Binding a Treponema phosphotransferase IIA domain with a minibinder

A phenylalanine, set between a valine and a proline in a loop, is the most distinctive residue of this site on the phosphotransferase system mannitol/fructose-specific IIA domain (Ntr-type) from an unclassified Treponema. No binding measurements underlie this account, and every structure and outcome is a prediction.

Target sequence: MLTDYITPSDINLNLESTDKEEAFAELTEMLVKKCPGLNRTEYMKAVTERENKCSTAVFPKVAVPHAVCDSASKTTIVVGISHDGIEFEPLESADNTNPVVNIIFQIVFERENTGSHLNVLRDILYIVSKPEFYEKILTLKTQKEIFDLFTELEY

Starting 84-residue minibinder: MMKAVRYGRFLIPIIAEKEGDKSDLELYVYDIKKERFLPLSNPVTVEKEDIKEFLEEFAESVKEVGDEDIDKEKLVELLLKALN

The binder initially laid its strands against the target's Val58–Phe59–Pro60 loop, the helix spanning Leu118 to Ser129, and a second loop around Glu92. All changes were made in the binder, each time on the best design so far, which also served as the comparison.

Design 1. With p.Met2Tyr/p.Ala4Val/p.Phe37Thr, predicted affinity was lower. In the first strand, Met2 had rested against the target's Thr56, Val58, Leu121 and Leu125, and Ala4 against Val58 and Leu91; Phe37, in the fourth, had covered Phe59, Pro60, Ser129 and Tyr134. The variant could not be placed reliably. Crowding in the first strand or loss of the ring at position 37 may have contributed.

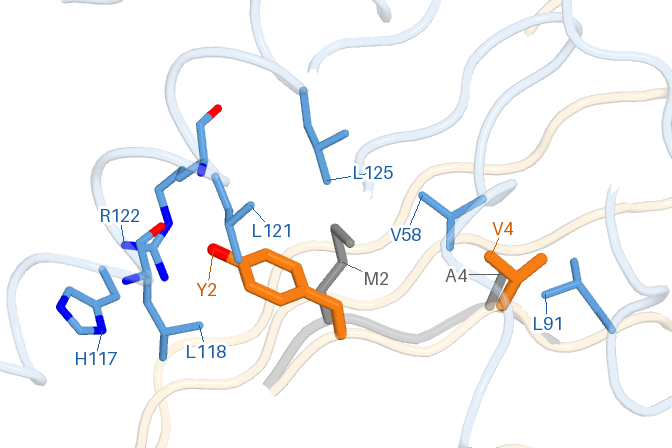
p.Met2Tyr and p.Ala4Val laid onto the earlier pose near target Val58, Leu91 and Leu121, with old side chains gray, new ones orange and target residues blue. These views use one predicted model apiece and draw its polar contacts as dashes; the description keeps to bonds found in a majority of the models.

Design 2. On its own, p.Met2Ile was predicted to boost binding greatly. Isoleucine kept the target's Val58 and Leu121, exchanged Thr56 and Leu125 for Phe59, and formed a hydrogen bond from its backbone to Arg50. A compact, β-branched side chain favors strand geometry and probably fitted this nonpolar patch better than flexible methionine. Nearby contacts shifted too: the binder's Leu78 reached Ser93, while its Arg6 lost a salt bridge to Asp95. This became the best design so far.

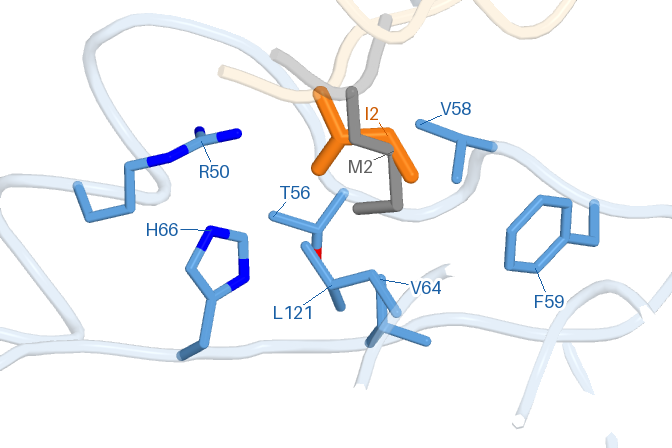
p.Met2Ile among target Arg50, Val58, Phe59 and Leu121.

Design 3. The change p.Arg6Tyr made the modelled interaction much weaker. Like arginine, tyrosine at this first-strand position lay against the target's Leu91 and Ser93 and shared a main-chain hydrogen bond with Glu92, so local contacts did not explain the decline. Further along, however, the binder's Ile2 lost Phe59 and Leu121 while gaining Leu125, suggesting that the strand had been reseated.

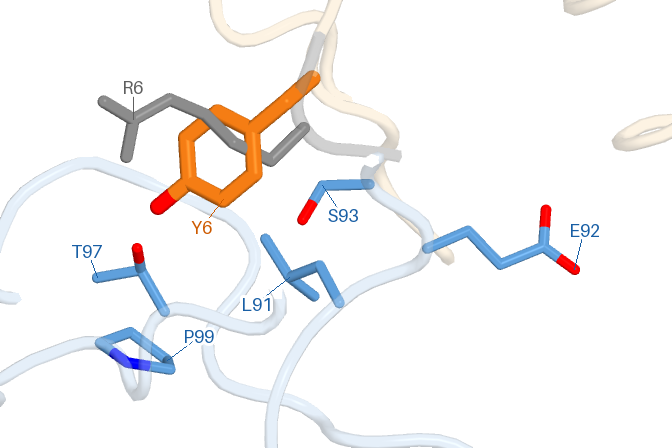
p.Arg6Tyr beside target Leu91, Glu92 and Ser93.

Design 4. Together, p.Lys3Ala/p.Ile15Leu/p.Phe37Trp were predicted to strengthen binding. Lys3 had leaned on the target's Cys54, whereas alanine only grazed Cys54 and Val58. In the second strand, Leu15 kept Leu118 but gave up Arg122. Phe37 had by then touched only Ser129; tryptophan also reached Pro60 and hydrogen-bonded to the Ser129 backbone. The larger ring and its indole NH offered a plausible explanation, although no change was tested separately. All three were carried forward.

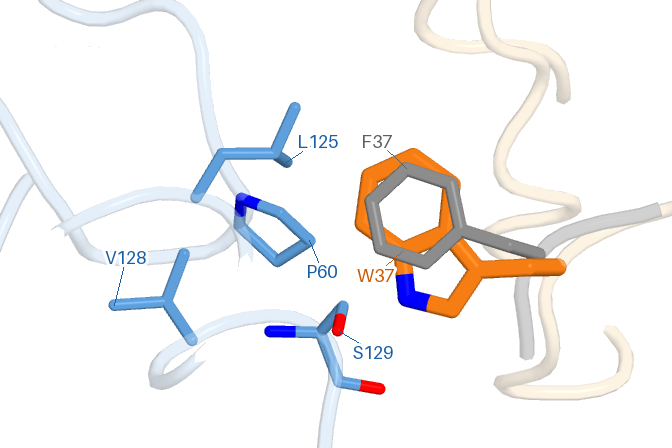
p.Phe37Trp near target Pro60 and Ser129.

Design 5. After p.Pro43Lys, predicted affinity was essentially unchanged. Neither residue in this binder loop made lasting contact with the target, so the added charge presumably had no partner. Proline was retained.

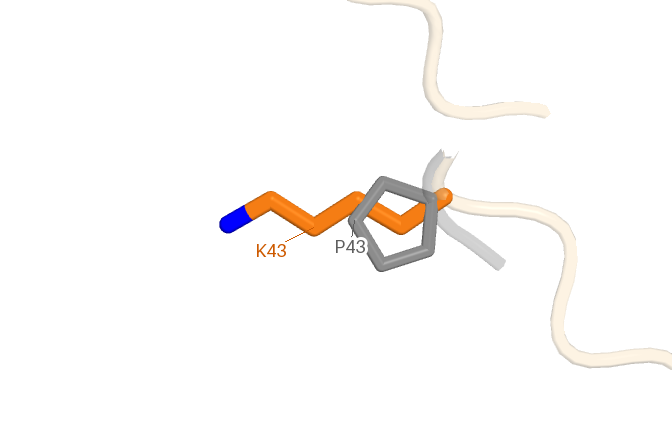
p.Pro43Lys, with no target residue close enough to draw.

Design 6. The combination p.Val5His/p.Leu11His/p.Glu26Arg was predicted to diminish binding sharply, and no dependable complex emerged. Val5 had only brushed the target's Glu92, but Leu11 in the second strand had covered Phe59 and Pro60, and Glu26 in the third had formed a salt bridge with Arg122. Making a nonpolar contact polar while setting arginine opposite arginine was a likely cause, though the shares were unknown.

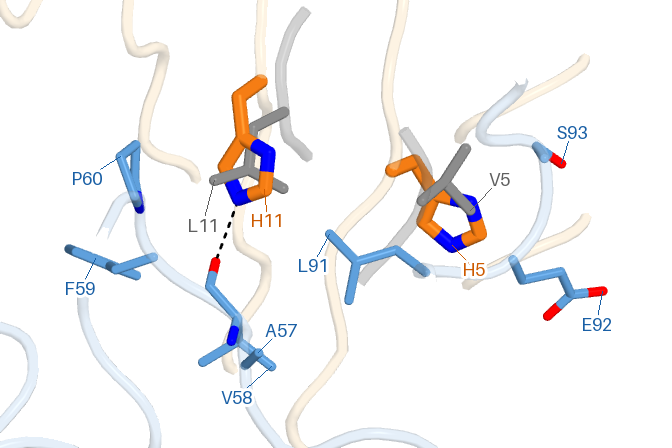
p.Leu11His and p.Val5His near target Phe59, Pro60 and Glu92.

Design 7. The charge reversal p.Glu35Lys left the modelled interaction about the same. This fourth-strand position had no persistent target contact with either charge, which probably explained its indifference. The change was not kept.

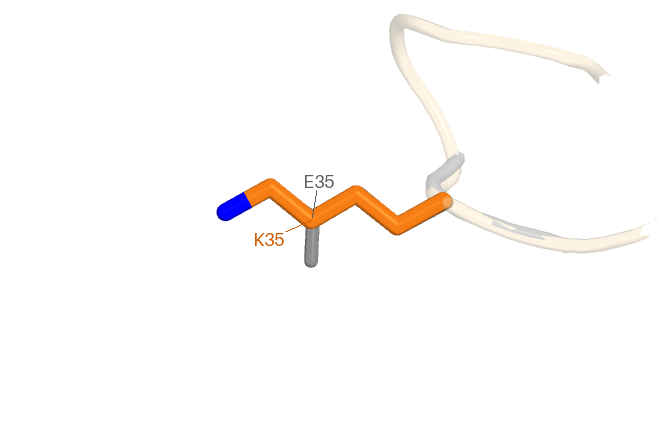
p.Glu35Lys, with no target residue near enough to show.

Design 8. Introducing p.Leu78Arg was predicted to weaken binding. From the binder's second helix, leucine had rested on the target's Ser93. Arginine lay against Glu92 and Ala94 instead, without forming a salt bridge. A snug contact seemed to have been traded for a charge that found no firm pairing.

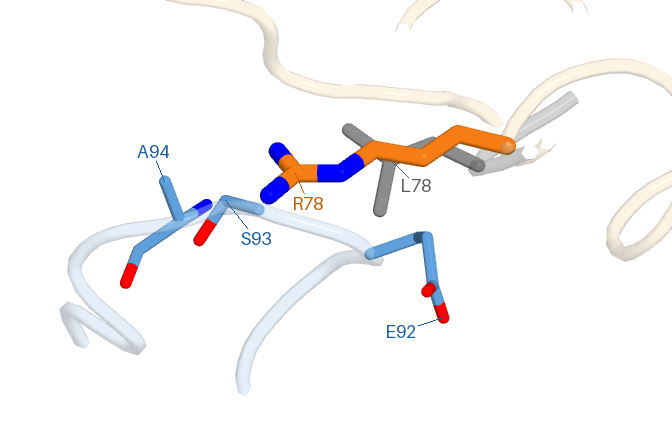
p.Leu78Arg alongside target Glu92, Ser93 and Ala94.

Design 9. For p.Leu15Arg/p.Glu26Asp/p.Lys81Tyr, predicted affinity was far lower, and the binder's placement was uncertain. Previously, Leu15 had met the target's Leu118, Glu26 had paired with Arg122, and Lys81 in the second helix had lain against Glu92. Arginine would bring positive charge close to Arg122, aspartate might be too short for the salt bridge, and tyrosine removed a charge complementary to Glu92. Any of these could have mattered.

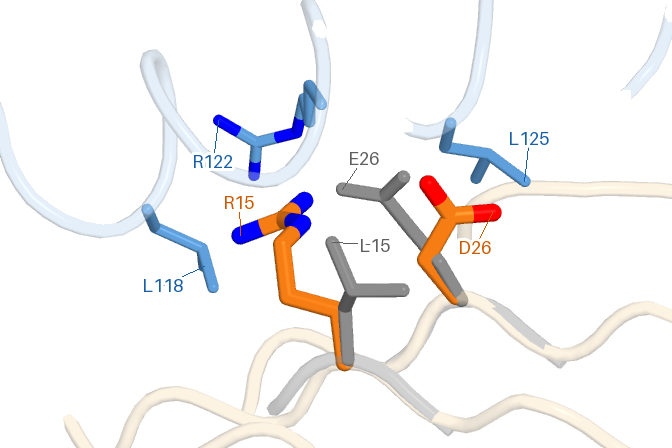
p.Leu15Arg and p.Glu26Asp laid onto the earlier pose by target Leu118, Arg122 and Leu125.

Design 10. The modelled interaction became much weaker with p.Pro13Phe/p.Ala59Val/p.Leu78Met. Pro13, in the second strand, had sat against the target's Phe59, and phenylalanine extended this to Val58 and Leu125. Yet the binder's Ile2 lost Phe59, its Arg6 lost Leu91 and Ser93, and Met78 scarcely reached Ser93. Binder position 59, in the first helix, stayed out of contact. The bulky ring may have displaced its neighbors, although it was not tested alone.

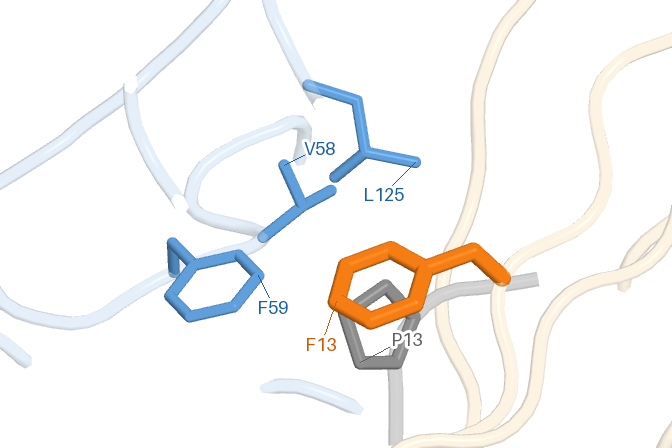
p.Pro13Phe against target Val58, Phe59 and Leu125.

Design 11. With p.Arg6Met, predicted affinity fell. Methionine preserved the contact with the target's Leu91 and the main-chain hydrogen bond to Glu92, but touched Ala94 in place of Ser93. Both uncharged replacements had now fared worse than arginine, suggesting that positive charge suited this acidic loop even without a steady salt bridge.

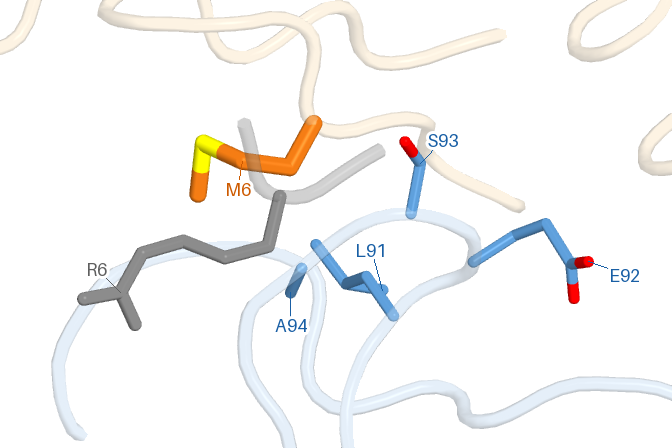
p.Arg6Met next to target Leu91, Glu92, Ser93 and Ala94.

Design 12. Combining p.Met1Trp/p.Ala4His/p.Leu78Lys was predicted to weaken binding severely, and gave no trustworthy binding mode. Met1 had made only glancing contact with the target's Leu118, Ala4 had fitted against Val58 and Leu91, and Leu78 against Ser93. Histidine may have been too large and polar for the space at position 4, while lysine repeated the positive charge tried in design 8.

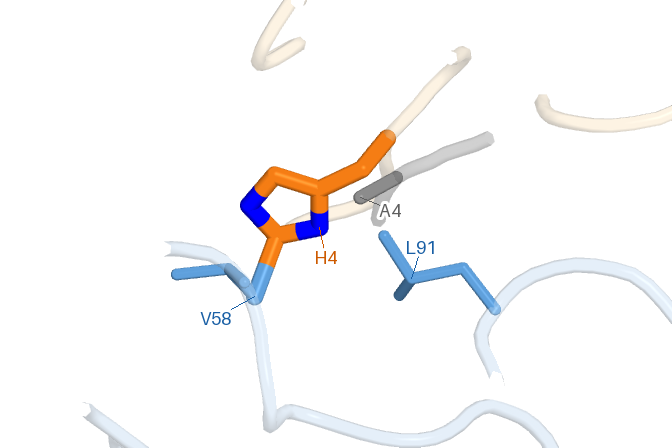
p.Ala4His near target Val58 and Leu91.

Design 13. Predicted affinity dropped steeply with p.Ala3Arg/p.Pro13Met/p.Leu15Asp. The binder could no longer be positioned with confidence. Ala3 had been marginal to the interface, whereas Pro13 and Leu15 had engaged the target's Phe59 and Leu118. Placing a carboxylate against leucine would be costly, and replacing proline could have loosened the second strand, but these effects were not separable.

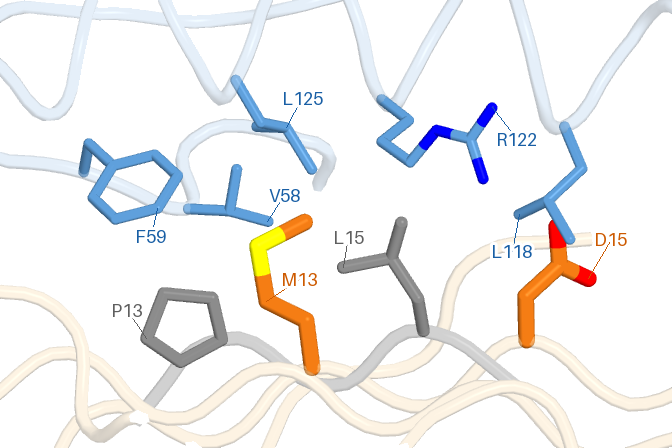
p.Pro13Met and p.Leu15Asp near target Phe59, Leu118 and Arg122.

Design 14. Taken singly, p.Leu11His was predicted to diminish binding. Histidine kept leucine's contacts with the target's Phe59 and Pro60, and added both contact with Val58 and a hydrogen bond to its backbone. The new bond apparently did not repay the cost of burying a polar ring on a hydrophobic surface. The decline was smaller than in design 6, implying that the other changes there had also contributed.

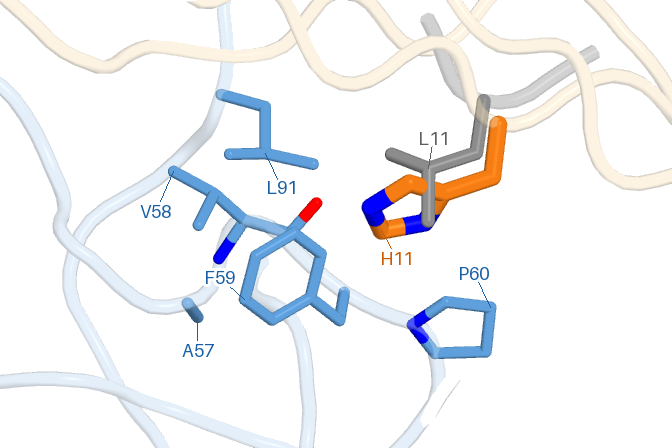
p.Leu11His against target Val58, Phe59 and Pro60.

Design 15. Under p.Pro13Lys, the modelled interaction grew far weaker. Lysine still met the target's Phe59, and it also reached Val58 and hydrogen-bonded to its backbone. Elsewhere, the binder's Leu11 lost Phe59, and its Arg6 lost both Leu91 and the main-chain bond to Glu92. This single change suggested that the compact, rigid proline helped keep the surrounding contacts seated.

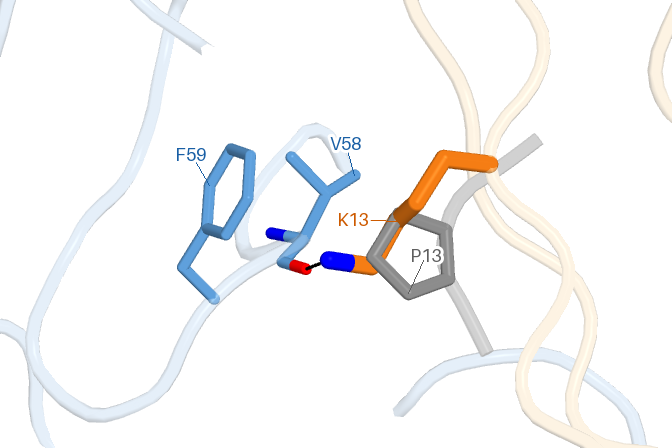
p.Pro13Lys beside target Val58 and Phe59.

Design 16. The conservative p.Val46Ile made no appreciable difference to predicted affinity. Both side chains suit a strand, and neither steadily engaged the target from this fifth-strand position. Valine stayed.

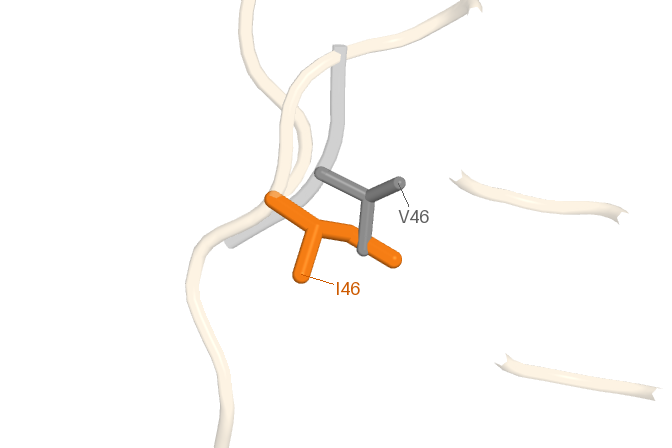
p.Val46Ile, with no target residue within drawing range.

Design 17. The set p.Ala4Leu/p.Pro13Gly/p.Leu15Phe was predicted to diminish binding greatly, leaving no credible arrangement of the complex. The original residues had contacted the target's Val58 and Leu91, Phe59, and Leu118, respectively. No polar side chain had been introduced, so shape was the likelier problem: two residues grew, while glycine removed proline's ring and its restraint on the backbone.

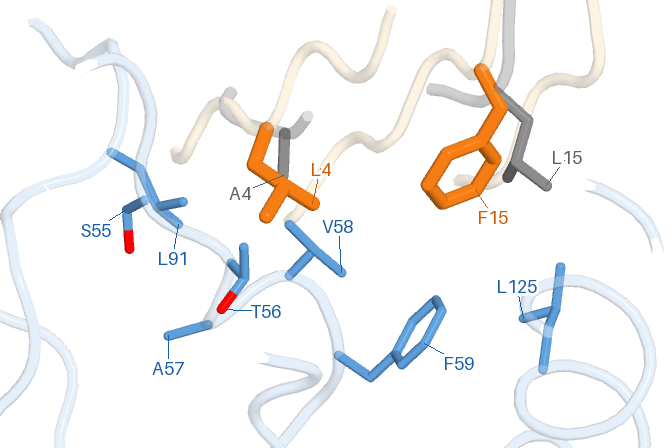
p.Ala4Leu and p.Leu15Phe laid onto the earlier pose near target Val58, Phe59, Leu91 and Leu125.

Design 18. With p.Ala4Ile/p.Pro13Phe/p.Trp37Thr, predicted affinity was much lower. The binder adopted a different pose, in which Ile4 kept the target's Val58 but exchanged Leu91 for His66 and Leu121, and Phe13 left Phe59 for Leu118, Leu121 and Leu125. Thr37 retained none of tryptophan's contacts with Pro60 and Ser129. Added bulk at two positions, combined with the loss of that ring, may have driven the move.

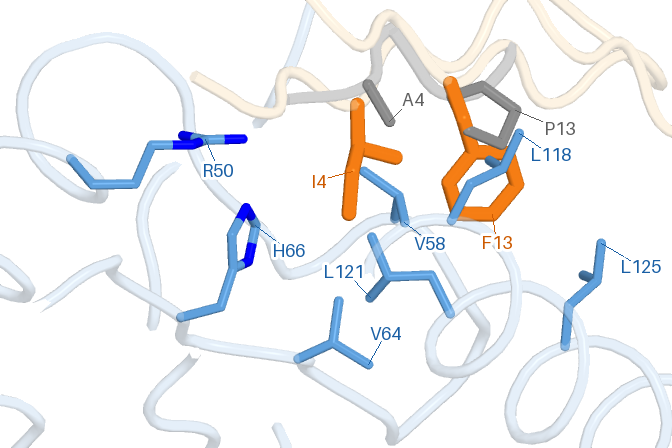
p.Ala4Ile and p.Pro13Phe near target Val58, His66, Leu118, Leu121 and Leu125, with the old binder laid onto the new pose.

Design 19. The change p.Tyr30Glu was predicted to weaken binding. Tyrosine in the third strand had lain against the target's Pro60, whereas glutamate merely skimmed Phe59. The binder's Leu11 also lost Pro60, and its Ile2 lost Phe59. Aromatic rings stack well on proline, and a carboxylate was probably a poor substitute.

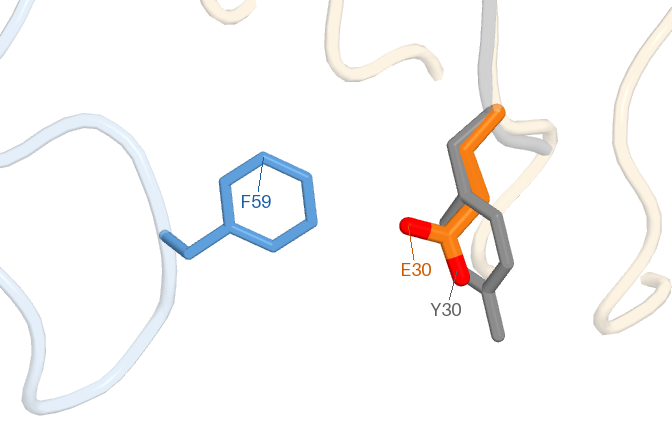
p.Tyr30Glu near target Phe59, with the old binder laid onto the new pose.

The best design overall was design 4, carrying p.Met2Ile/p.Lys3Ala/p.Ile15Leu/p.Phe37Trp. Its interface was modelled with confidence, and its predicted affinity was far higher than that of the starting binder.

Final sequence: MIAAVRYGRFLIPILAEKEGDKSDLELYVYDIKKERWLPLSNPVTVEKEDIKEFLEEFAESVKEVGDEDIDKEKLVELLLKALN

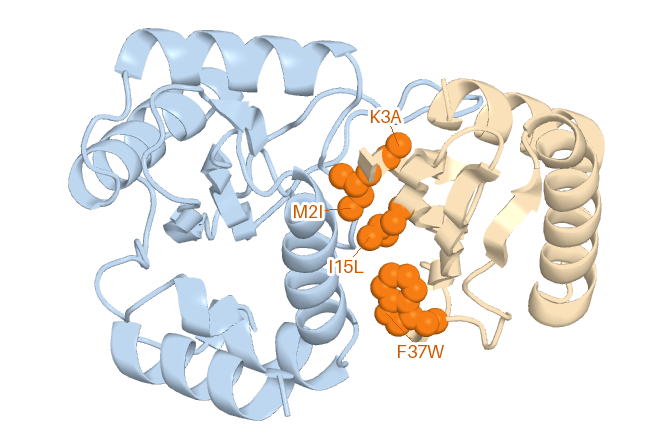
The whole final complex, with the target pale blue, the binder pale orange and side chains that differ from the start as orange spheres.

The predictions favored a closely fitted, nonpolar surface over the target's Val58–Phe59–Pro60 loop and neighboring helix. On the binder, single changes supported branched isoleucine at position 2, leucine at 11, compact proline at 13 and aromatic tyrosine at 30. Evidence from combined changes pointed, less firmly, to a small alanine at 4, leucine at 15 against Leu118, and tryptophan at 37 reaching Pro60 and the Ser129 backbone. Around this core, the models favored Arg6 and Leu78 along the target's Leu91–Ser93 loop, and were consistent with keeping Glu26 opposite Arg122. Binder positions 35, 43 and 46 tolerated the changes tried. The predictions argued against extra bulk at 4 or 13, against losing the positive charge at 6 or adding one at 78, and against polar side chains on the hydrophobic patch, even when they gained a hydrogen bond.